# An antibody Fv against a pentatricopeptide repeat protein

The target is a plant pentatricopeptide repeat-containing protein, possibly a single domain of it: MVDLLSRSGRLKTAYELLKLMPVEPHARAWGALLGACKLHCNIEIGELVASKLLEIEPQNAGNYVLLSNIYAAAERWLDISLVRNKMKERGVKKIPGRSWISSEG

The starting antibody Fv is: VH: EVQLVESGGGLVQPKGSLKLSCATSGFNFEYANMHWVRQAPGKDLEWVARIKVKLEDSATYYAASVKDRITISRDDSQSMLYLEMNSLRSEDTAMYYCVRGGPGPFSASRIFWGQGTTLTVSS VL: EIQMTQTTSSLSASLGDRVTISCRASQDISNYLNWYQQQPDGAVKLLIYYASYLRSGVPSRFSGSGSGTDYSLTITNLEQEDIATYFCQQSYSSLWTFGGGTKLEIK

Computed backbone of the complex, before any changes:
Amino acid sequence: MVDLLSRSGRLKTAYELLKLMPVEPHARAWGALLGACKLHCNIEIGELVASKLLEIEPQNAGNYVLLSNIYAAAERWLDISLVRNKMKERGVKKIPGRSWISSEG
Amino acid sequence: EVQLVESGGGLVQPKGSLKLSCATSGFNFEYANMHWVRQAPGKDLEWVARIKVKLEDSATYYAASVKDRITISRDDSQSMLYLEMNSLRSEDTAMYYCVRGGPGPFSASRIFWGQGTTLTVSS
Amino acid sequence: EIQMTQTTSSLSASLGDRVTISCRASQDISNYLNWYQQQPDGAVKLLIYYASYLRSGVPSRFSGSGSGTDYSLTITNLEQEDIATYFCQQSYSSLWTFGGGTKLEIK
Repeated sequence: MVDLLSRSGRLKTAYELLKLMPVEPHARAWGALLGACKLHCNIEIGELVASKLLEIEPQNAGNYVLLSNIYAAAERWLDISLVRNKMKERGVKKIPGRSWISSEG
Repeated sequence: EVQLVESGGGLVQPKGSLKLSCATSGFNFEYANMHWVRQAPGKDLEWVARIKVKLEDSATYYAASVKDRITISRDDSQSMLYLEMNSLRSEDTAMYYCVRGGPGPFSASRIFWGQGTTLTVSS
Repeated sequence: EIQMTQTTSSLSASLGDRVTISCRASQDISNYLNWYQQQPDGAVKLLIYYASYLRSGVPSRFSGSGSGTDYSLTITNLEQEDIATYFCQQSYSSLWTFGGGTKLEIK
């Protein structure tokens, strides 16, 4: 259901469903919604979802890259710098292997 | 243009009640976390309360100094923020500012302050 | 609670001068430090966010620096409109706290 709502652009509804789930939503579900926010150019919900992801997985570099991409699409260049500074502050590293190479793209 | 216009201040007697309002325009109010900040004459700025966006259940947070006497609320349909204050004391005399915030640590660039409204609790 | 300290409460300087205002946090706040200008009439505006990022529309003679617990606001080439009180504020915690302010006067 959340994937269908996200792909269709029903981003607000998808957000509400993730919040109401009886089991804490997996970071993957929030990540899918963040990807949909990029696709549909919804920076407001994208920032809310990113806030959730950075609390759930503070060491996952992929979440910072995805948020940077949302800001790049909106031409928010200074906000990209803030995201990179947050990665550096938290010691988030691109580790050799699947996730590092996937984040670069 | 972003605008935050506070109103409802004035002179009130001790133990009285007052409701401050903040009319907003120029941004998507439903996606902004909102705050009240106050400054007593000659004193430091003091954060008073925050209310989160509707998607976060409009969750409310209060400074310990005002807990149980103050209620922050929002009306997204009218883009209005409110601060209801009860059992007023002389130390509540201050300039009260409506402040726009945003979700999370990357939203600091969105902070914007209203002009403030003055509440005076007679002594 | 995170305490913000501005040890200088007032500062006098001449037009054209360079001044630096210091702010110290009681713990590492990871550059979540904002600088505000409060006009004599009470109006408050954001100058600097994330320690060093200049808010759009703020003159480039304002700059911010620092990290960890120690932060500074620098104003170069002081102008008459710079007469104000300057506050630091941490947003590292959801419970915002402010420095005591530094009142700048031009003699």

The site is mostly helical. The heavy chain covers target Tyr15, Ile45 and Leu48 amid charged side chains, while CDR-H3 and the light chain meet around Leu82 and Lys86. H: and L: mark the binder's heavy and light chains, unprefixed residues belong to the target, and numbering is sequential along each chain.

All structures and outcomes here come from comparing computer predictions, and none is measured. Each variant is made from, and compared with, the best design so far, called the working design.

## The light-chain loops

Q: L:Tyr32 lies against Lys86 and hydrogen-bonds to it. True or false: changing L:Tyr32 to Ile has little effect on binding.

A: True, as predicted. Isoleucine cannot make that bond and only grazes Lys86, so the bond seems dispensable.

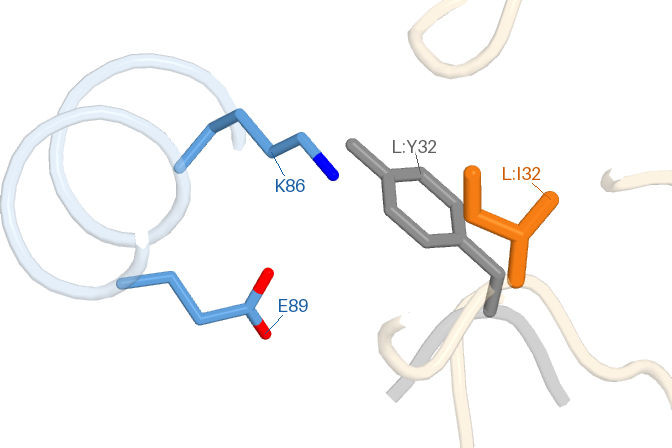
L:Tyr32 to Ile beside Lys86 and Glu89, with the old side chain gray, the new one orange and target residues blue. Here and below, any dashes link polar atoms that lie close in one sampled model; the text counts only contacts that most of the models share.

Q: L:Tyr53 rests on Leu78, Ser81 and Leu82 and hydrogen-bonds to Asn85. Is the binder improved by L:Tyr53 to Asn?

A: It appears not; predicted binding holds steady. Asparagine keeps the bond but gives up the packing, which apparently adds little.

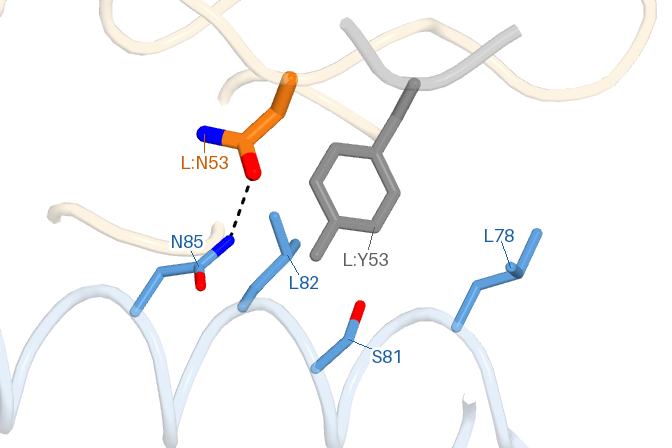
L:Tyr53 to Asn with Leu78, Ser81, Leu82 and Asn85.

## The heavy-chain loops

Q: H:Tyr31 covers Glu44 and Ile45, H:Val53 meets Leu48, and H:Asn33 has no lasting contact. Does combining H:Tyr31 to Leu, H:Asn33 to Ser, H:Val53 to Ile and L:Tyr32 to Ile weaken or strengthen the association?

A: It weakens it in the model. H:Leu31 keeps its partners, but H:Ile53 hardly reaches Leu48 and L:Ile32 leaves Lys86. Since the light-chain substitution was tolerated alone, the heavy-chain ones are likelier culprits.

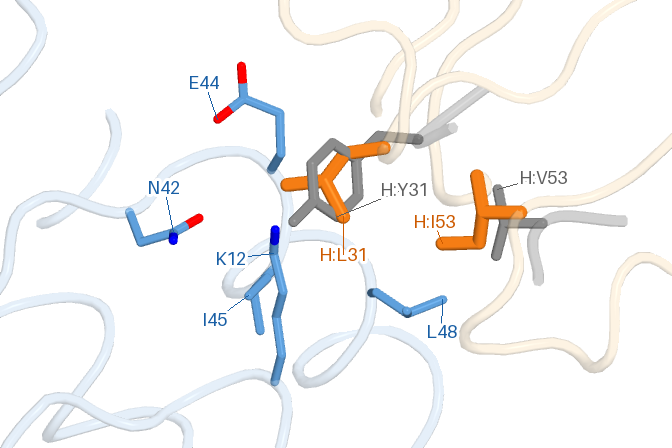
H:Tyr31 to Leu and H:Val53 to Ile near Glu44, Ile45 and Leu48.

Q: H:Phe106 nestles among Leu54, Leu67, Leu82, Val83 and Lys86. H:Ser109 brushes Asp79, H:Arg110 pairs with Glu47 and Asp79, and L:Ser30 hydrogen-bonds to Glu89. True or false: together, H:Phe106 to Ser, H:Ser109 to Asp, H:Arg110 to Lys and L:Ser30 to Asp barely alter binding.

A: False; predicted binding deteriorates, and the binder can no longer be placed reliably. Removing the ring from a hydrophobic pocket and putting acids beside acids could both contribute.

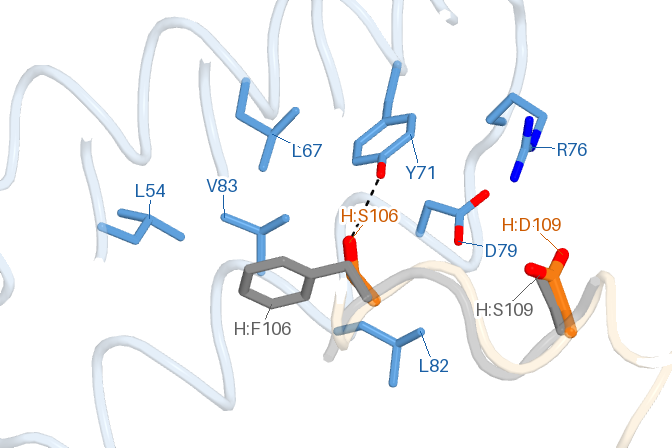
H:Phe106 to Ser and H:Ser109 to Asp with Leu54, Leu67, Asp79, Leu82 and Val83.

Q: H:Leu55 sits among Lys12, Tyr15, Glu16 and Leu48, its backbone hydrogen-bonded to Lys19. Does H:Leu55 to Pro improve the binder?

A: It appears not; predicted binding worsens sharply, with no dependable docking arrangement. Proline lacks leucine's reach and restricts the backbone, probably spoiling a close fit.

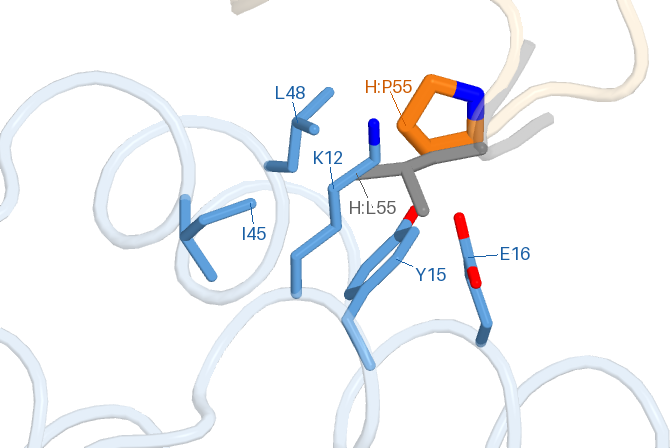
H:Leu55 to Pro with Lys12, Tyr15, Glu16 and Leu48.

## Around CDR-L2

Q: L:Tyr53 still spans Leu78, Ser81, Leu82 and Asn85. Does L:Tyr53 to Met weaken or strengthen the association?

A: Neither, in the prediction. Methionine touches Leu82 but drops the Asn85 bond. Taken with the asparagine variant, this suggests a permissive position.

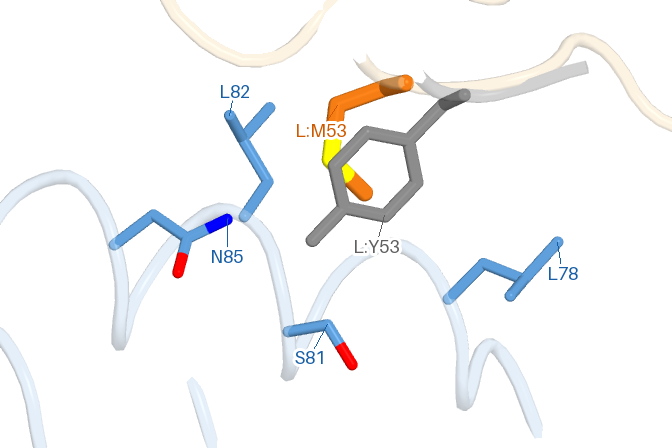
L:Tyr53 to Met with Leu78, Ser81, Leu82 and Asn85.

Q: L:Tyr50 leans on Leu82. True or false: L:Tyr50 to Gln changes binding very little.

A: False; predicted binding improves, and this becomes the working design. Glutamine still meets Leu82 and adds a hydrogen bond to Lys86. The L:Ser30 backbone also bonds to Lys86, while L:Tyr32 switches to Arg90. A flexible amide probably suits this boundary between hydrophobic and charged surface.

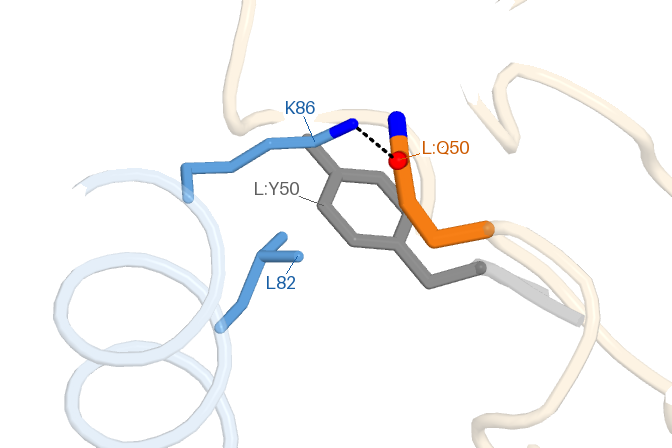
L:Tyr50 to Gln with Leu82 and Lys86.

Q: L:Arg55 makes no lasting contact with the target. Is the binder improved by L:Arg55 to Ala?

A: It appears not; computed binding is about the same. Alanine is likewise out of contact.

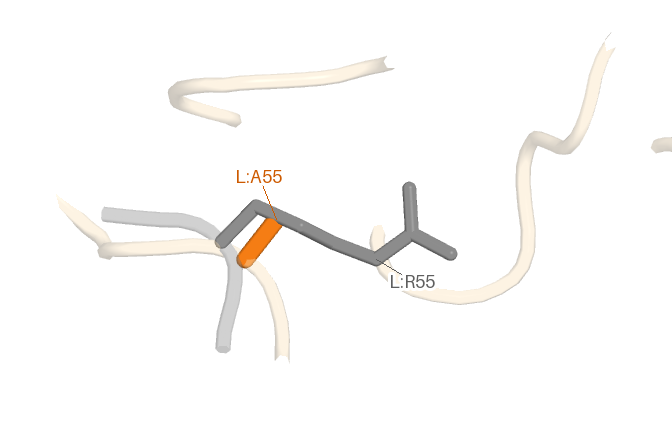
L:Arg55 to Ala, with no target residue close enough to draw.

## CDR-H2 and CDR-H3

Q: H:Asp57 forms a salt bridge with Lys19. Does H:Asp57 to Asn weaken or strengthen the association?

A: It is predicted to do neither. The neutral amide only skims Lys19, while H:Asn28 picks up a hydrogen bond to Glu44. The bridge may be worth little, as is common where water competes for charges.

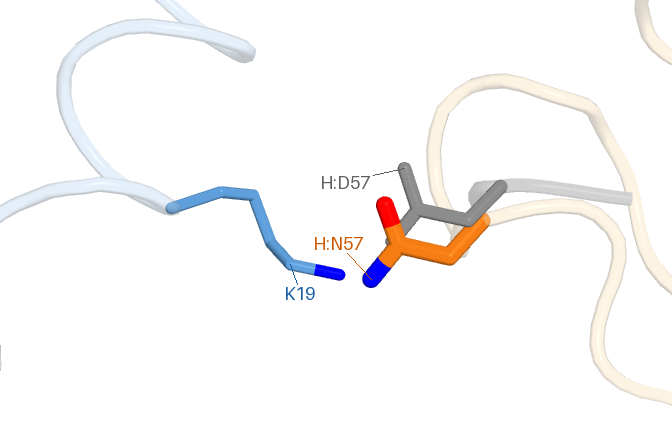
H:Asp57 to Asn beside Lys19.

Q: H:Phe106 fills its pocket, H:Ser107 grazes Glu47, H:Ser109 grazes Arg76 and Asp79, and H:Arg110 pairs with Glu47. True or false: combining H:Phe106 to Tyr, H:Ser107 to Asn, H:Ser109 to Pro and H:Arg110 to Lys leaves binding nearly unchanged.

A: False; modelled binding deteriorates. Lysine keeps the salt bridge, but tyrosine hydrogen-bonds to the backbone of Glu47 and Ser51 and leaves Leu82, Val83 and Lys86. The hydroxyl may draw the ring out of place, though the new proline could also reshape the loop.

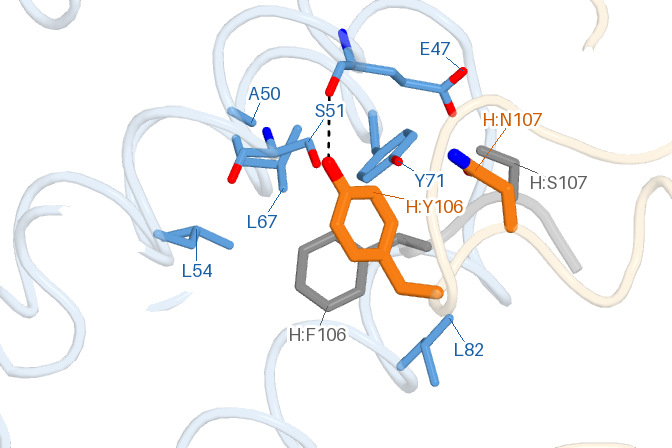
H:Phe106 to Tyr and H:Ser107 to Asn with Glu47, Ser51, Leu54, Leu67 and Tyr71.

Q: H:Pro103 rests against Leu48. Is the binder improved by H:Pro103 to Ala?

A: It appears so; predicted binding strengthens, and the substitution joins the working design. Alanine retains Leu48, while H:Pro105 gains contact with Glu47 and H:Glu56 with Lys19. A less constrained backbone may let the loop settle.

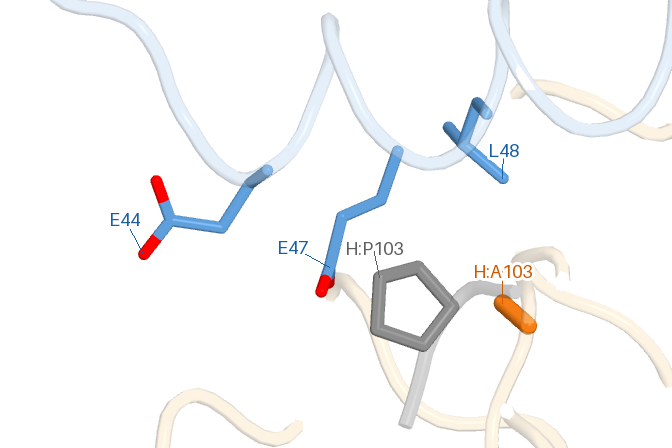
H:Pro103 to Ala with Glu44, Glu47 and Leu48.

Q: H:Leu55 remains among Lys12, Tyr15, Glu16 and Leu48. Does H:Leu55 to Phe weaken or strengthen the association?

A: It weakens it greatly in the model. The ring reaches the same residues, but neighbouring H:Glu56 loses its hold on Tyr15 and its packing against Lys19. As with proline, shape seems to matter here, and hydrophobicity alone is not enough.

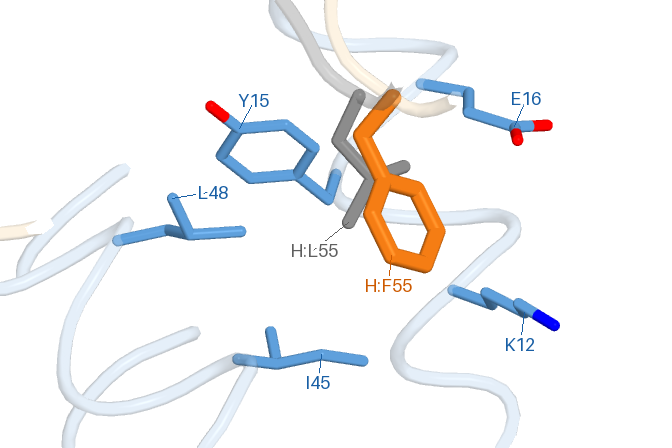
H:Leu55 to Phe with Lys12, Tyr15, Glu16 and Leu48.

Q: H:Glu30 pairs with Lys12, and H:Glu56 engages Tyr15, Lys19 and Lys52. H:Ala103 meets Leu48, and H:Phe106 meets Leu67, Leu82, Val83 and Lys86. True or false: together, H:Glu30 to Thr, H:Glu56 to Gln, H:Ala103 to Val and H:Phe106 to Leu hardly affect binding.

A: False; predicted binding deteriorates severely. Both glutamates' salt bridges vanish, valine stays on Leu48, and leucine shifts toward Tyr71 and Asp79. Lost charge pairing is a plausible cause, but no substitution is isolated.

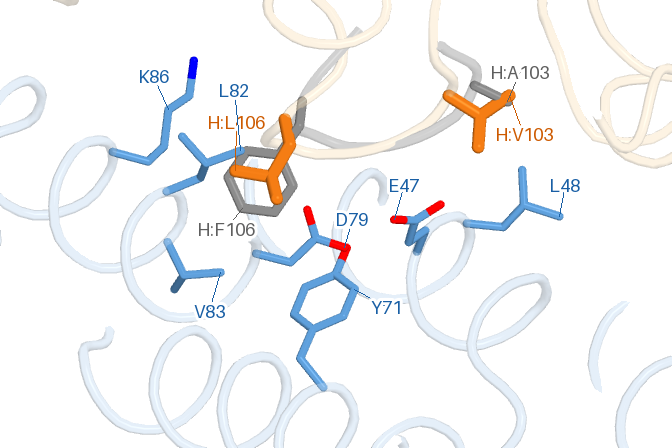
H:Phe106 to Leu and H:Ala103 to Val with Leu48, Tyr71, Asp79, Leu82 and Val83.

## Across both chains

Q: In the working design, H:Gly101 and L:Ser30 have no lasting contacts, L:Tyr32 brushes Lys86 and Arg90, and L:Tyr53 brushes Asn85. Is the binder improved by combining H:Gly101 to Ser, L:Ser30 to Arg, L:Tyr32 to Glu and L:Tyr53 to Asn?

A: It appears so; computed binding improves, and all four are carried forward. L:Glu32 forms a salt bridge with Lys86, despite sitting near Glu89. L:Arg30 and L:Asn53 touch the target lightly, and H:Ser101 stays clear. The bridge is an appealing explanation, but the credit belongs to the group.

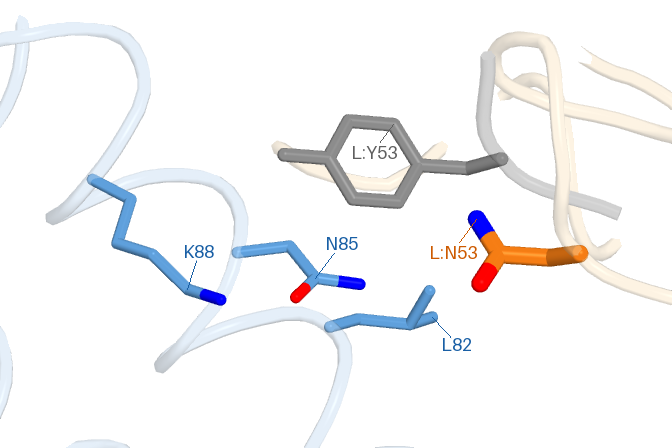
L:Tyr53 to Asn with Leu82, Asn85 and Lys88.

Q: The framework residue L:Tyr49 lies on Leu82. Does L:Tyr49 to Asn weaken or strengthen the association?

A: Neither, by prediction. Asparagine scarcely reaches Leu82, although a new hydrogen bond from H:Arg110 to Tyr71 may compensate. The tyrosine stays.

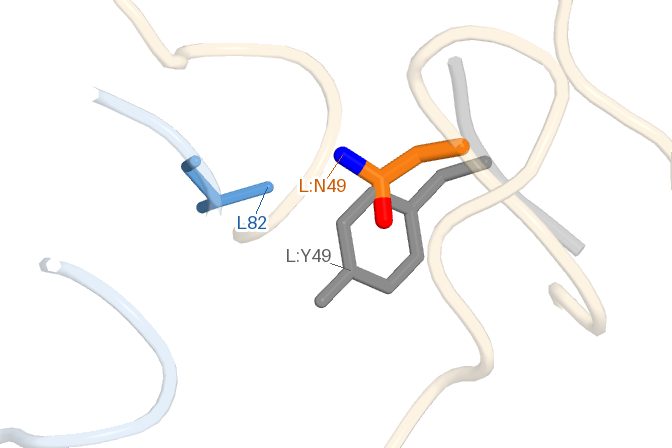
L:Tyr49 to Asn beside Leu82.

Q: H:Tyr31 covers Glu44 and Ile45. True or false: H:Tyr31 to Asn changes binding very little.

A: False; predicted binding deteriorates. Asparagine keeps Glu44 but loses Ile45. The earlier leucine reached both yet was part of a weaker variant, so the broad ring itself may matter.

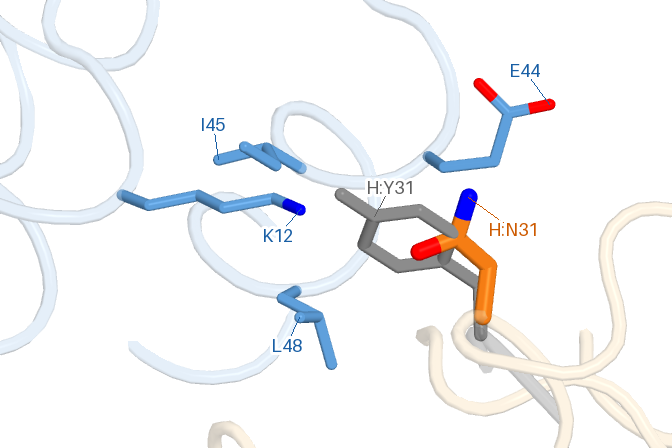
H:Tyr31 to Asn with Lys12, Glu44, Ile45 and Leu48.

Q: H:Leu55 occupies its niche by Leu48, H:Arg110 pairs with Glu47 and Asp79, L:Arg30 grazes Glu89, and L:Tyr49 meets Leu82. Do H:Leu55 to Ile, H:Arg110 to Lys, L:Arg30 to Phe and L:Tyr49 to Arg together improve the binder?

A: It appears not; modelled binding worsens. Lysine preserves the salt bridges, phenylalanine lies against Glu89, and arginine keeps Leu82. However, both H:Ile55 and H:Val53 lose Leu48. That fits the sensitivity of H:Leu55, without proving it the cause.

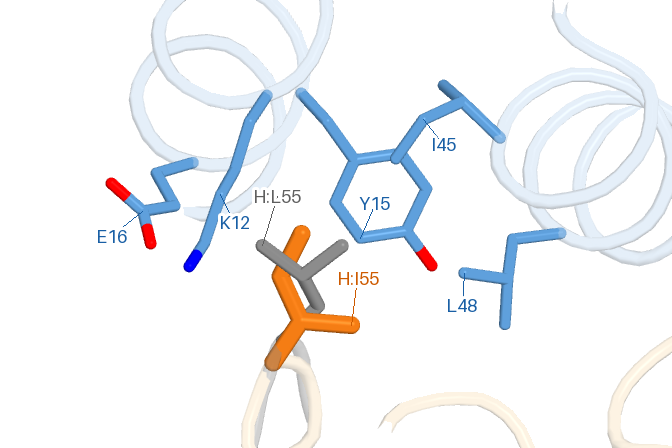
H:Leu55 to Ile with Lys12, Tyr15, Glu16 and Leu48.

## The whole interface

The best design overall carries H:Gly101 to Ser, H:Pro103 to Ala, L:Ser30 to Arg, L:Tyr32 to Glu, L:Tyr50 to Gln and L:Tyr53 to Asn. It is predicted to bind far better than the start, with a confidently modelled interface.

Its sequence is: VH: EVQLVESGGGLVQPKGSLKLSCATSGFNFEYANMHWVRQAPGKDLEWVARIKVKLEDSATYYAASVKDRITISRDDSQSMLYLEMNSLRSEDTAMYYCVRSGAGPFSASRIFWGQGTTLTVSS VL: EIQMTQTTSSLSASLGDRVTISCRASQDIRNELNWYQQQPDGAVKLLIYQASNLRSGVPSRFSGSGSGTDYSLTITNLEQEDIATYFCQQSYSSLWTFGGGTKLEIK

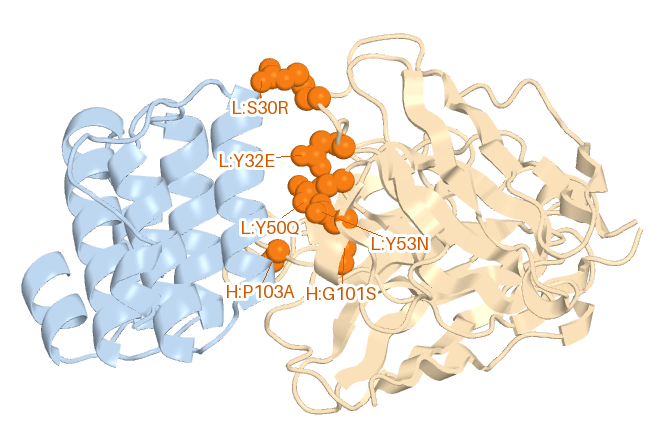
The final complex, with the target pale blue, the binder pale orange and side chains that differ from the start as orange spheres.

What does this target want? The predictions favor leucine at H:55 against Tyr15 and Leu48, tyrosine at H:31 over Ile45, and alanine rather than proline at H:103. Beside Lys86 they favor polar partners: glutamine at L:50 and, on less direct evidence, glutamate at L:32.

Grouped substitutions also support keeping H:Phe106 against Leu82 and Val83, H:Glu30 and H:Glu56 opposite the target's lysines, and H:Arg110 opposite Glu47 and Asp79. H:57, L:49, L:53 and L:55 look tolerant. The predictions argue against reshaping H:Leu55, shrinking H:Tyr31 and, more tentatively, making H:Phe106 polar or removing the acids that face Lys12 and Lys52.